Nanobody design against a DUF503 domain-containing protein

The target is a DUF503 domain-containing protein from an Acidimicrobiia bacterium.

Target sequence: MAALILDVRLPGCRSLKDKRSVLRPILERLQHRFEVSVAEVDHQDLWQRAGLGVAAVSSSTAVLERLLDDVERYVWAQADIEVIEARRRWLEAD

Starting nanobody, numbered sequentially along the chain: DVQLVESGGGLVQPGGSLRLSCAASESIFSNFYWAWYRQGPGEQRELVAVIGTLGLTKYADSVKGRFTISRDNAKNMVYLLMSNLRPEDTAVYYCNRYMGEPWGQGTQVTVSS

Structure prediction before any mutation:
């Protein structure tokens, strides 16, 4: 299994309500387009910052790498957020 | 602490080329998005180019088609290849993590006929 943590900025947000309005559609589209679980996992109290957590499972490391690459590209392309860091964590089943 | 060393600047004629280098002392260099910024005399620092972890790039409209940002994760290096330089490209150029601090000393680029 694998996880992708995206540290993002939301420069147009002026409240937590604005932040939720920007993030909610993005998280929903990620779930609908990709075989992943997603959530905001850090910086929940900051208007202009979010940590997005993405998790996926597969028997193939290559499938996971491709899937996480596709998710990162999708988030990169969104006009209302700016990706500043991407980290990957891998956990292998024994 | 991040330490940033920019180099490769100089005096060049209009239409010329330069390649800027940035050495970053960053233990998780490969996790970050990296960027080049520039600051002209009496101006605010502005974003020139960004490169993400997957190699995707964005450029300011004023430099699109002329500048190319790249990165070498094995060497912790970021580069900016500048082609077809114009006098308005004259500035001190800085590298940093995208949206990051602190700043290095920068490298001066002067384009003059």
């Amino acid at each position: 299994m694998a996880a992708l943590i995206l540290d993002v900025r939301l420069p147009g947000c002026r409240s937590l309500k604005d932040k939720r309005s920007v993030l909610r559609p993005i998280l929903e589209r990620l779930q609908h387009r990709f075989e992943v679980s997603v959530a905001e996992v850090d910086h929940q109290d900051l208007w202009q910052r979010a940590g997005l957590g993405v998790a996926a499972v597969s028997s193939s490391t290559a499938v996971l790498e491709r899937l996480l690459d596709d998710v990162e590209r999708y988030v990169w392309a969104q006009a209302d957020i700016e990706v500043i860091e991407a980290r990957r964590r891998w956990l292998e089943a024994d | 602490d991040v330490q940033l060393v920019e180099s490769g600047g100089g005096l060049v004629q209009p239409g010329g080329s330069l390649r800027l280098s940035c050495a970053a002392s960053e233990s998780i260099f490969s996790n970050f998005y990296w960027a080049w910024y520039r600051q002209g005399p009496g101006e605010q620092r502005e974003l020139v180019a960004v490169i993400g972890t997957l190699g995707l790039t964005k450029y300011a409209d004023s430099v699109k088609g002329r500048f190319t940002i790249s990165r070498d994760n094995a060497k912790n290096m970021v580069y900016l290849l500048m082609s077809n330089l114009r006098p308005e490209d004259t500035a001190v150029y800085y590298c940093n993590r995208y949206m990051g601090e602190p700043w290095g000393q920068g490298t001066q680029v002067t384009v003059s006929s």

All structures and binding effects here are model predictions, and experiments could show something different.

The first step, p.Gly52Phe in the nanobody's CDR2, is predicted to weaken binding. It puts an aromatic ring where there was no side chain. The model cannot place either the starting design or this variant reliably on the target, so no contacts explain the result. The starting design serves as the reference, the best design so far, on which each substitution is made.

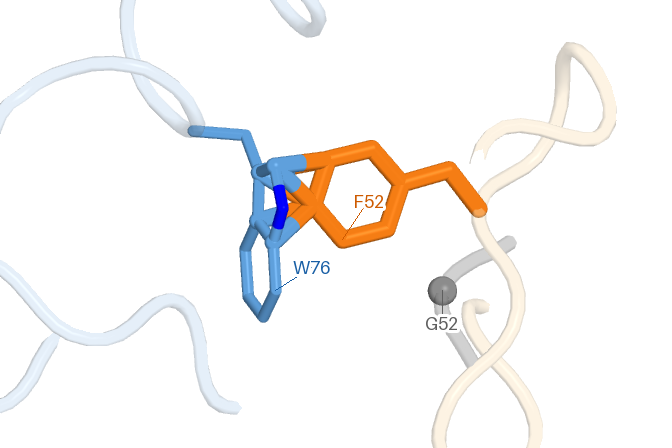
Close-up of p.Gly52Phe with target Trp76, showing the old residue in gray, the new one in orange and the target in blue. Each close-up shows one of several predicted models, with close polar atoms joined by dashes; a bond that most other predictions lack is treated as absent in the text.

With p.Gly52Arg, a long, positively charged side chain at the same position, predicted affinity decreases. The binding mode remains uncertain. Both replacements are large and both give up glycine's backbone freedom, so either property could be responsible.

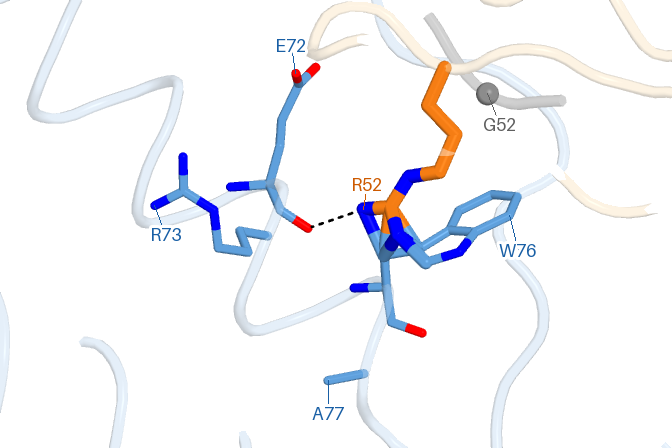
Close-up of p.Gly52Arg with target Glu72, Arg73, Trp76 and Ala77.

Further along CDR2, p.Lys58Tyr ranks lower than the reference. Exchanging a flexible, charged side chain for a phenol ring leaves the complex unresolved, and the drop cannot be traced to a particular contact.

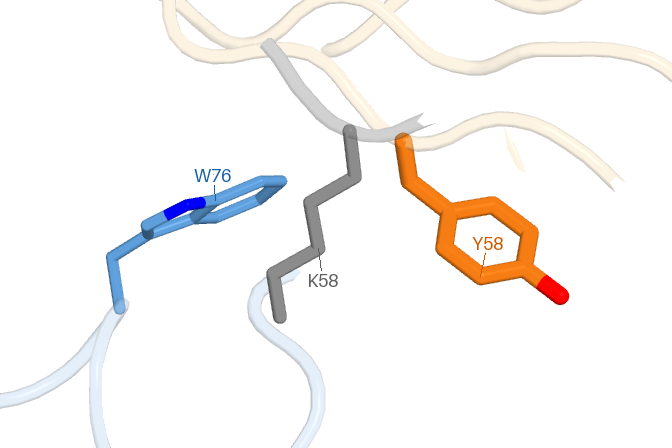
Close-up of p.Lys58Tyr with target Trp76.

In CDR1, p.Tyr33Arg makes the nanobody less likely to bind, by the model. Arginine can donate hydrogen bonds, as tyrosine does, but adds a charge and lacks the aromatic ring. Neither version has a dependable pose in which to examine that difference.

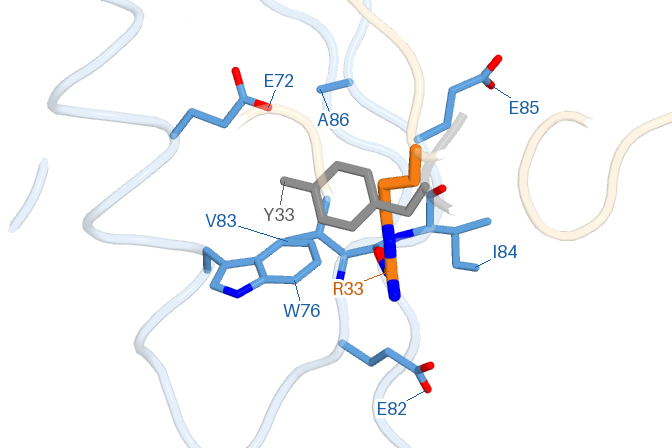
Close-up of p.Tyr33Arg with target Glu72, Trp76 and the stretch from Glu82 to Ala86.

The CDR2 substitution p.Leu56Pro is predicted to weaken binding. Proline restricts the backbone and removes an amide hydrogen, which may disturb the loop, although there is still no trustworthy interface to check this against.

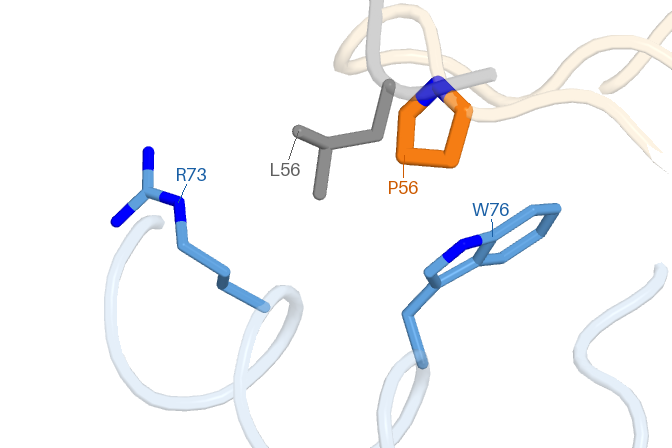
Close-up of p.Leu56Pro with target Arg73 and Trp76.

Predicted affinity decreases with p.Thr53Ile, also in CDR2. Isoleucine keeps threonine's branched shape but replaces its hydroxyl with a hydrocarbon group. The nanobody's placement is doubtful before and after, leaving the cause open.

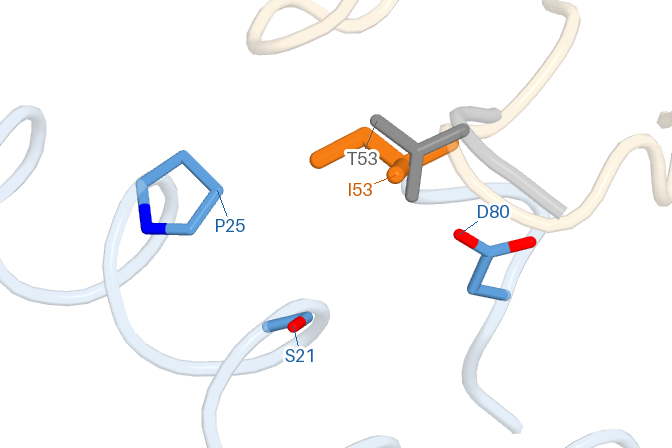
Close-up of p.Thr53Ile with target Ser21, Pro25 and Asp80, with the old binder laid onto the new pose.

Back in CDR1, p.Phe32Val ranks lower. Valine is also hydrophobic but offers much less surface than the ring. With no settled pose, lost packing is only a guess, and the starting design remains the reference.

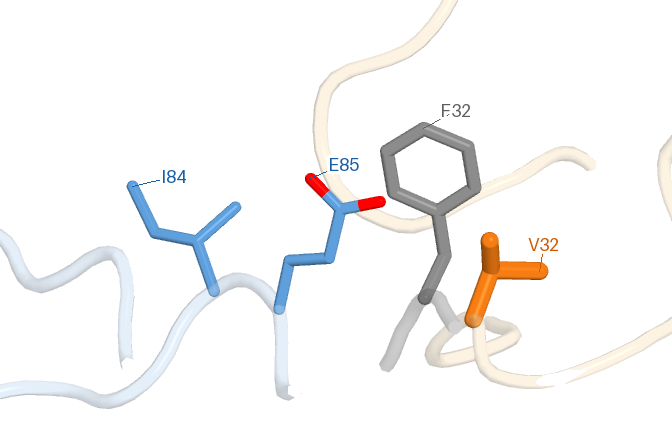
Close-up of p.Phe32Val with target Ile84 and Glu85.

With p.Met99Asp in CDR3, predicted affinity increases, and this variant becomes the reference. The model now places the nanobody with confidence, and its Asp99 lies against Arg9 on a target strand. A carboxylate plausibly suits that positive neighbor better than methionine does, although the contact at this stage is packing rather than a salt bridge. In this pose, CDR1 runs along the target strand carrying Ile84 and Ala86, while CDR2 meets the helix carrying Glu72, Arg73 and Trp76.

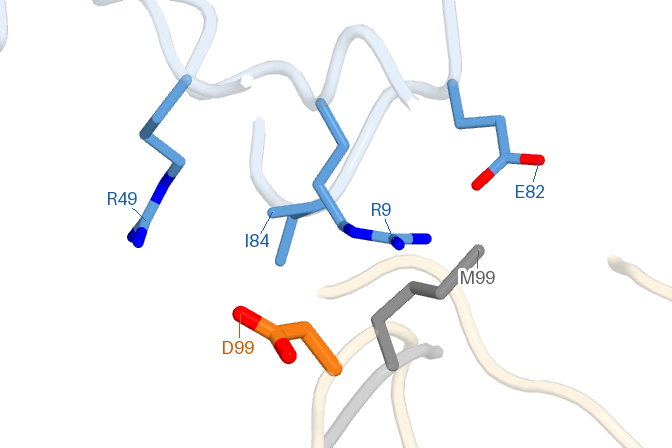
Close-up of p.Met99Asp with target Arg9, Arg49, Glu82 and Ile84.

The next step, p.Asn31Asp in CDR1, is predicted to weaken binding. In the reference, Asn31 rests against target Glu85 and Arg87 and makes a backbone-to-backbone hydrogen bond with Ala86. The variant has no reliable pose. Since the two side chains are nearly the same shape, charge is the likely cause: repulsion from Glu85 may outweigh any attraction to Arg87.

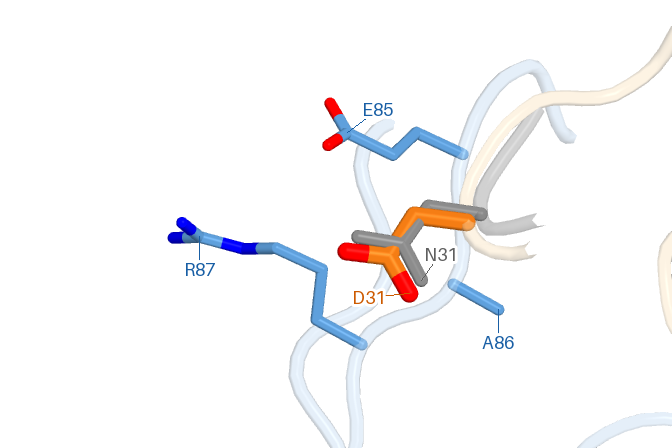
Close-up of p.Asn31Asp with target Glu85, Ala86 and Arg87.

In CDR2, p.Leu56Tyr ranks far lower than the reference. Leu56 sits against Arg73 and Trp76 of the target helix, and with tyrosine there the model no longer settles on a binding mode. An aromatic ring can in principle stack on either neighbor, so the old contacts do not readily explain a loss this large.

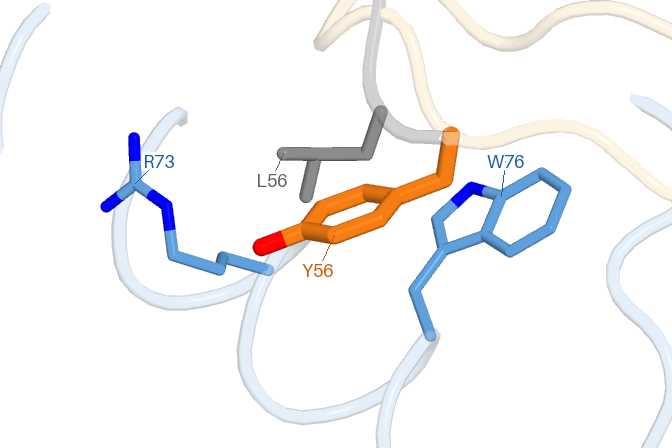
Close-up of p.Leu56Tyr with target Arg73 and Trp76.

Predicted affinity decreases sharply with p.Tyr98His in CDR3. Tyr98 packs against Glu82 and Ile84 on the target strand, whereas the histidine variant cannot be placed with confidence. The more polar imidazole may be a poor partner for the hydrocarbon side chain of Ile84.

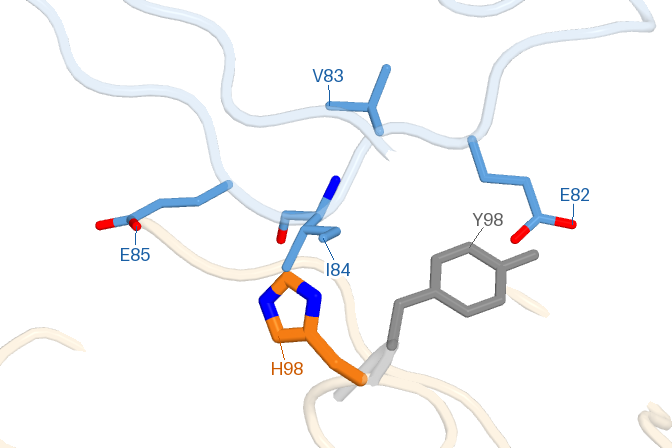
Close-up of p.Tyr98His with target Glu82, Val83, Ile84 and Glu85, with the variant laid onto the earlier design's pose.

By the model, p.Thr53Leu in CDR2 makes the nanobody much less likely to bind. Thr53 hydrogen-bonds to target Glu72 and touches Ala86, bridging helix and strand. Leucine cannot make that side-chain bond, and the pose becomes uncertain. Isoleucine also ranked lower here, in the starting design, which fits a need for a small polar side chain.

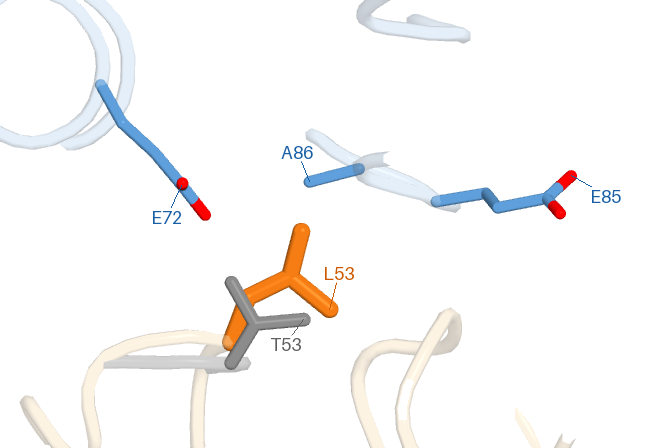
Close-up of p.Thr53Leu with target Glu72, Glu85 and Ala86, with the variant laid onto the earlier design's pose.

At the neighboring CDR2 position, p.Leu54Phe is predicted to weaken binding greatly. Leu54 lies along the target helix against Asp69, Glu72 and Arg73, and no dependable pose remains with phenylalanine. The larger, rigid ring may not fit among these side chains.

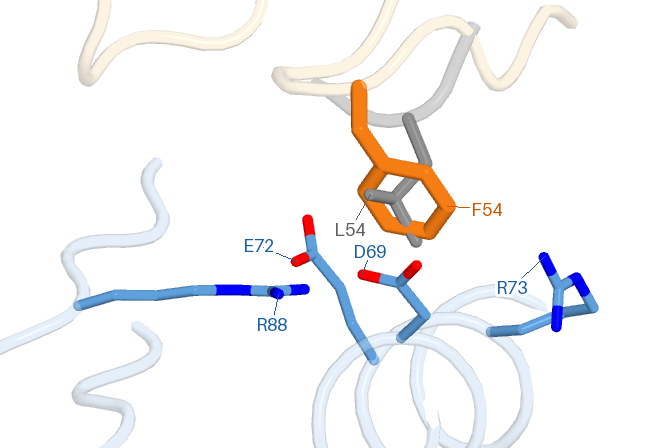
Close-up of p.Leu54Phe with target Asp69, Glu72, Arg73 and Arg88.

The substitution p.Leu54Thr ranks far lower too. It gives up leucine's defined contacts with the same three helix residues and yields no clear replacement pose. Although those target residues are charged, their side chains have hydrocarbon portions that a leucine can cover. Losses with both a larger and a smaller residue suggest that this position depends on a close fit.

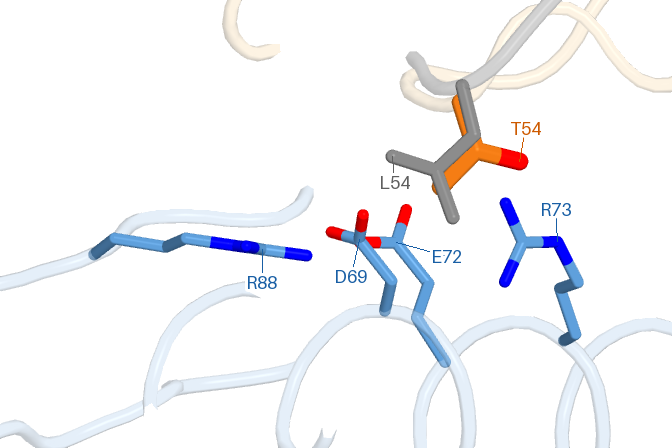
Close-up of p.Leu54Thr with target Asp69, Glu72, Arg73 and Arg88, with the variant laid onto the earlier design's pose.

For p.Tyr33Met in CDR1, predicted affinity decreases steeply. Tyr33 hydrogen-bonds to target Glu72, packs against Trp76, Val83 and Ile84, and pairs its backbone with that of Ile84. With methionine, the model loses confidence in the complex. Like the arginine tried earlier, methionine is flexible and has no ring, so tyrosine's value probably lies in combining broad packing with a firmly positioned hydroxyl.

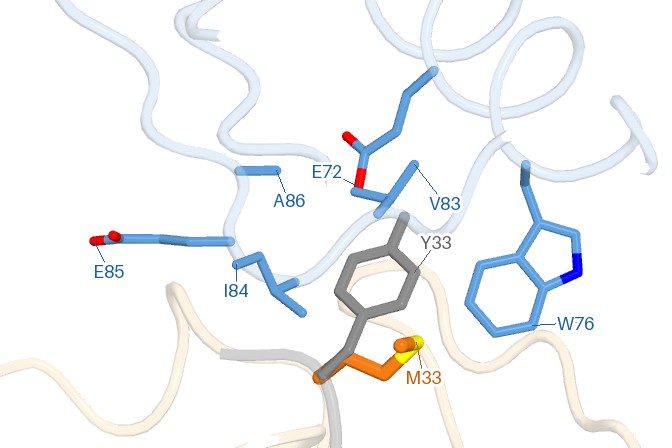
Close-up of p.Tyr33Met with target Glu72, Trp76 and the stretch from Val83 to Ala86.

Returning to CDR2, p.Leu56Trp ranks lower. Tryptophan keeps leucine's contacts with target Arg73 and Trp76 and reaches Glu72 as well, so touching more of the target does not ensure a better prediction. Together with the tyrosine result, this suggests that aromatic bulk is not what the site needs, though it does not explain why the larger ring costs less.

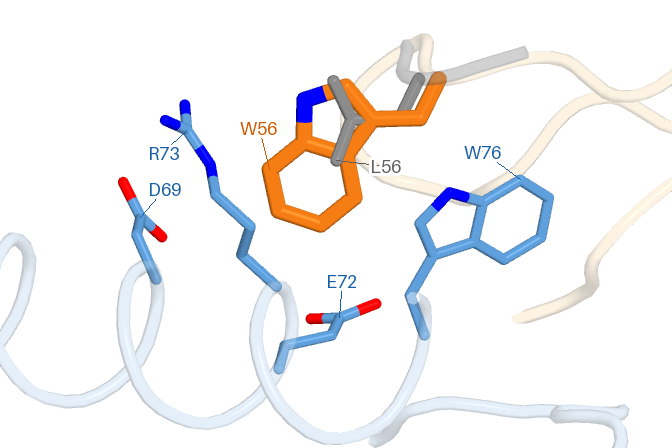
Close-up of p.Leu56Trp with target Asp69, Glu72, Arg73 and Trp76.

The CDR3 substitution p.Tyr98Ile is predicted to strengthen binding. Where tyrosine touched target Glu82 and Ile84, isoleucine packs against Val83 and Ile84, and the nanobody's Asp99 gains a contact with Ile84 too. A compact aliphatic side chain appears to match these hydrophobic strand residues better than either tyrosine or histidine. The new reference carries both Ile98 and Asp99.

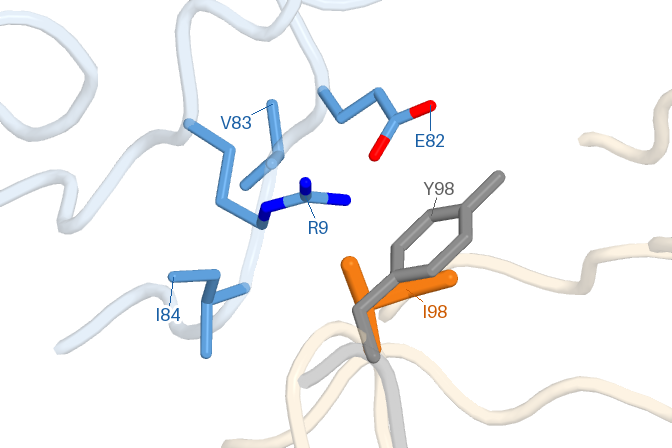
Close-up of p.Tyr98Ile with target Arg9, Glu82, Val83 and Ile84.

With p.Leu56Asp in CDR2, predicted affinity increases by a large margin, and the substitution is kept. Aspartate retains leucine's packing against target Arg73 and Trp76 and adds a salt bridge to Arg73. That charge pairing is the likely source of the gain, since leucine, proline, tyrosine and tryptophan cannot provide it.

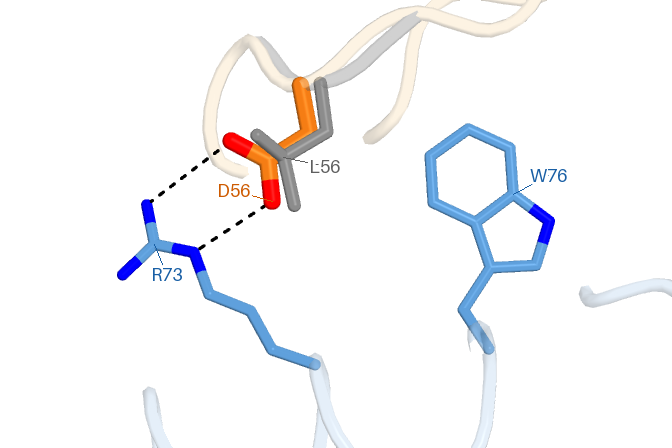
Close-up of p.Leu56Asp with target Arg73 and Trp76.

The best design overall combines p.Leu56Asp, p.Tyr98Ile and p.Met99Asp. It ranks far higher than the starting nanobody, and its interface is modelled with confidence.

Final sequence: DVQLVESGGGLVQPGGSLRLSCAASESIFSNFYWAWYRQGPGEQRELVAVIGTLGDTKYADSVKGRFTISRDNAKNMVYLLMSNLRPEDTAVYYCNRIDGEPWGQGTQVTVSS

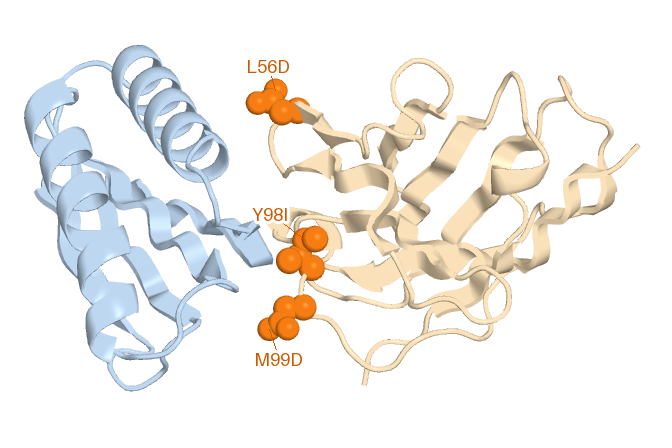
The whole final complex, with the target in pale blue, the nanobody in pale orange and the side chains that differ from the start as orange spheres.

Against this target, the predictions favor a binder that covers both the helix from Asp69 to Trp76 and the strand from Val83 to Ala86, with short acidic side chains facing Arg73 and Arg9. In the final model, nanobody Asp56 and Asp99 form salt bridges with these two arginines, respectively. On the helix, the model prefers the hydrogen bonds that the binder's Tyr33 and Thr53 make to target Glu72, and a leucine at binder position 54. Target Trp76 is surrounded by nanobody Tyr33, Val50, Asp56 and Lys58, the last also hydrogen-bonding to its backbone. Along the strand, the favored arrangement has backbone hydrogen bonds from binder Asn31 and Tyr33, with hydrophobic packing from Phe32 and an aliphatic residue at position 98.

The predictions disfavor extra negative charge at binder position 31, next to target Glu85, along with aromatic rings at 54 or 56, threonine at 54, histidine at 98, and loss of the tyrosine at 33 or the hydroxyl at 53. They also lean toward keeping the binder's Phe32, Gly52 and Lys58 and avoiding proline at 56, though those substitutions were tested only while the pose was uncertain.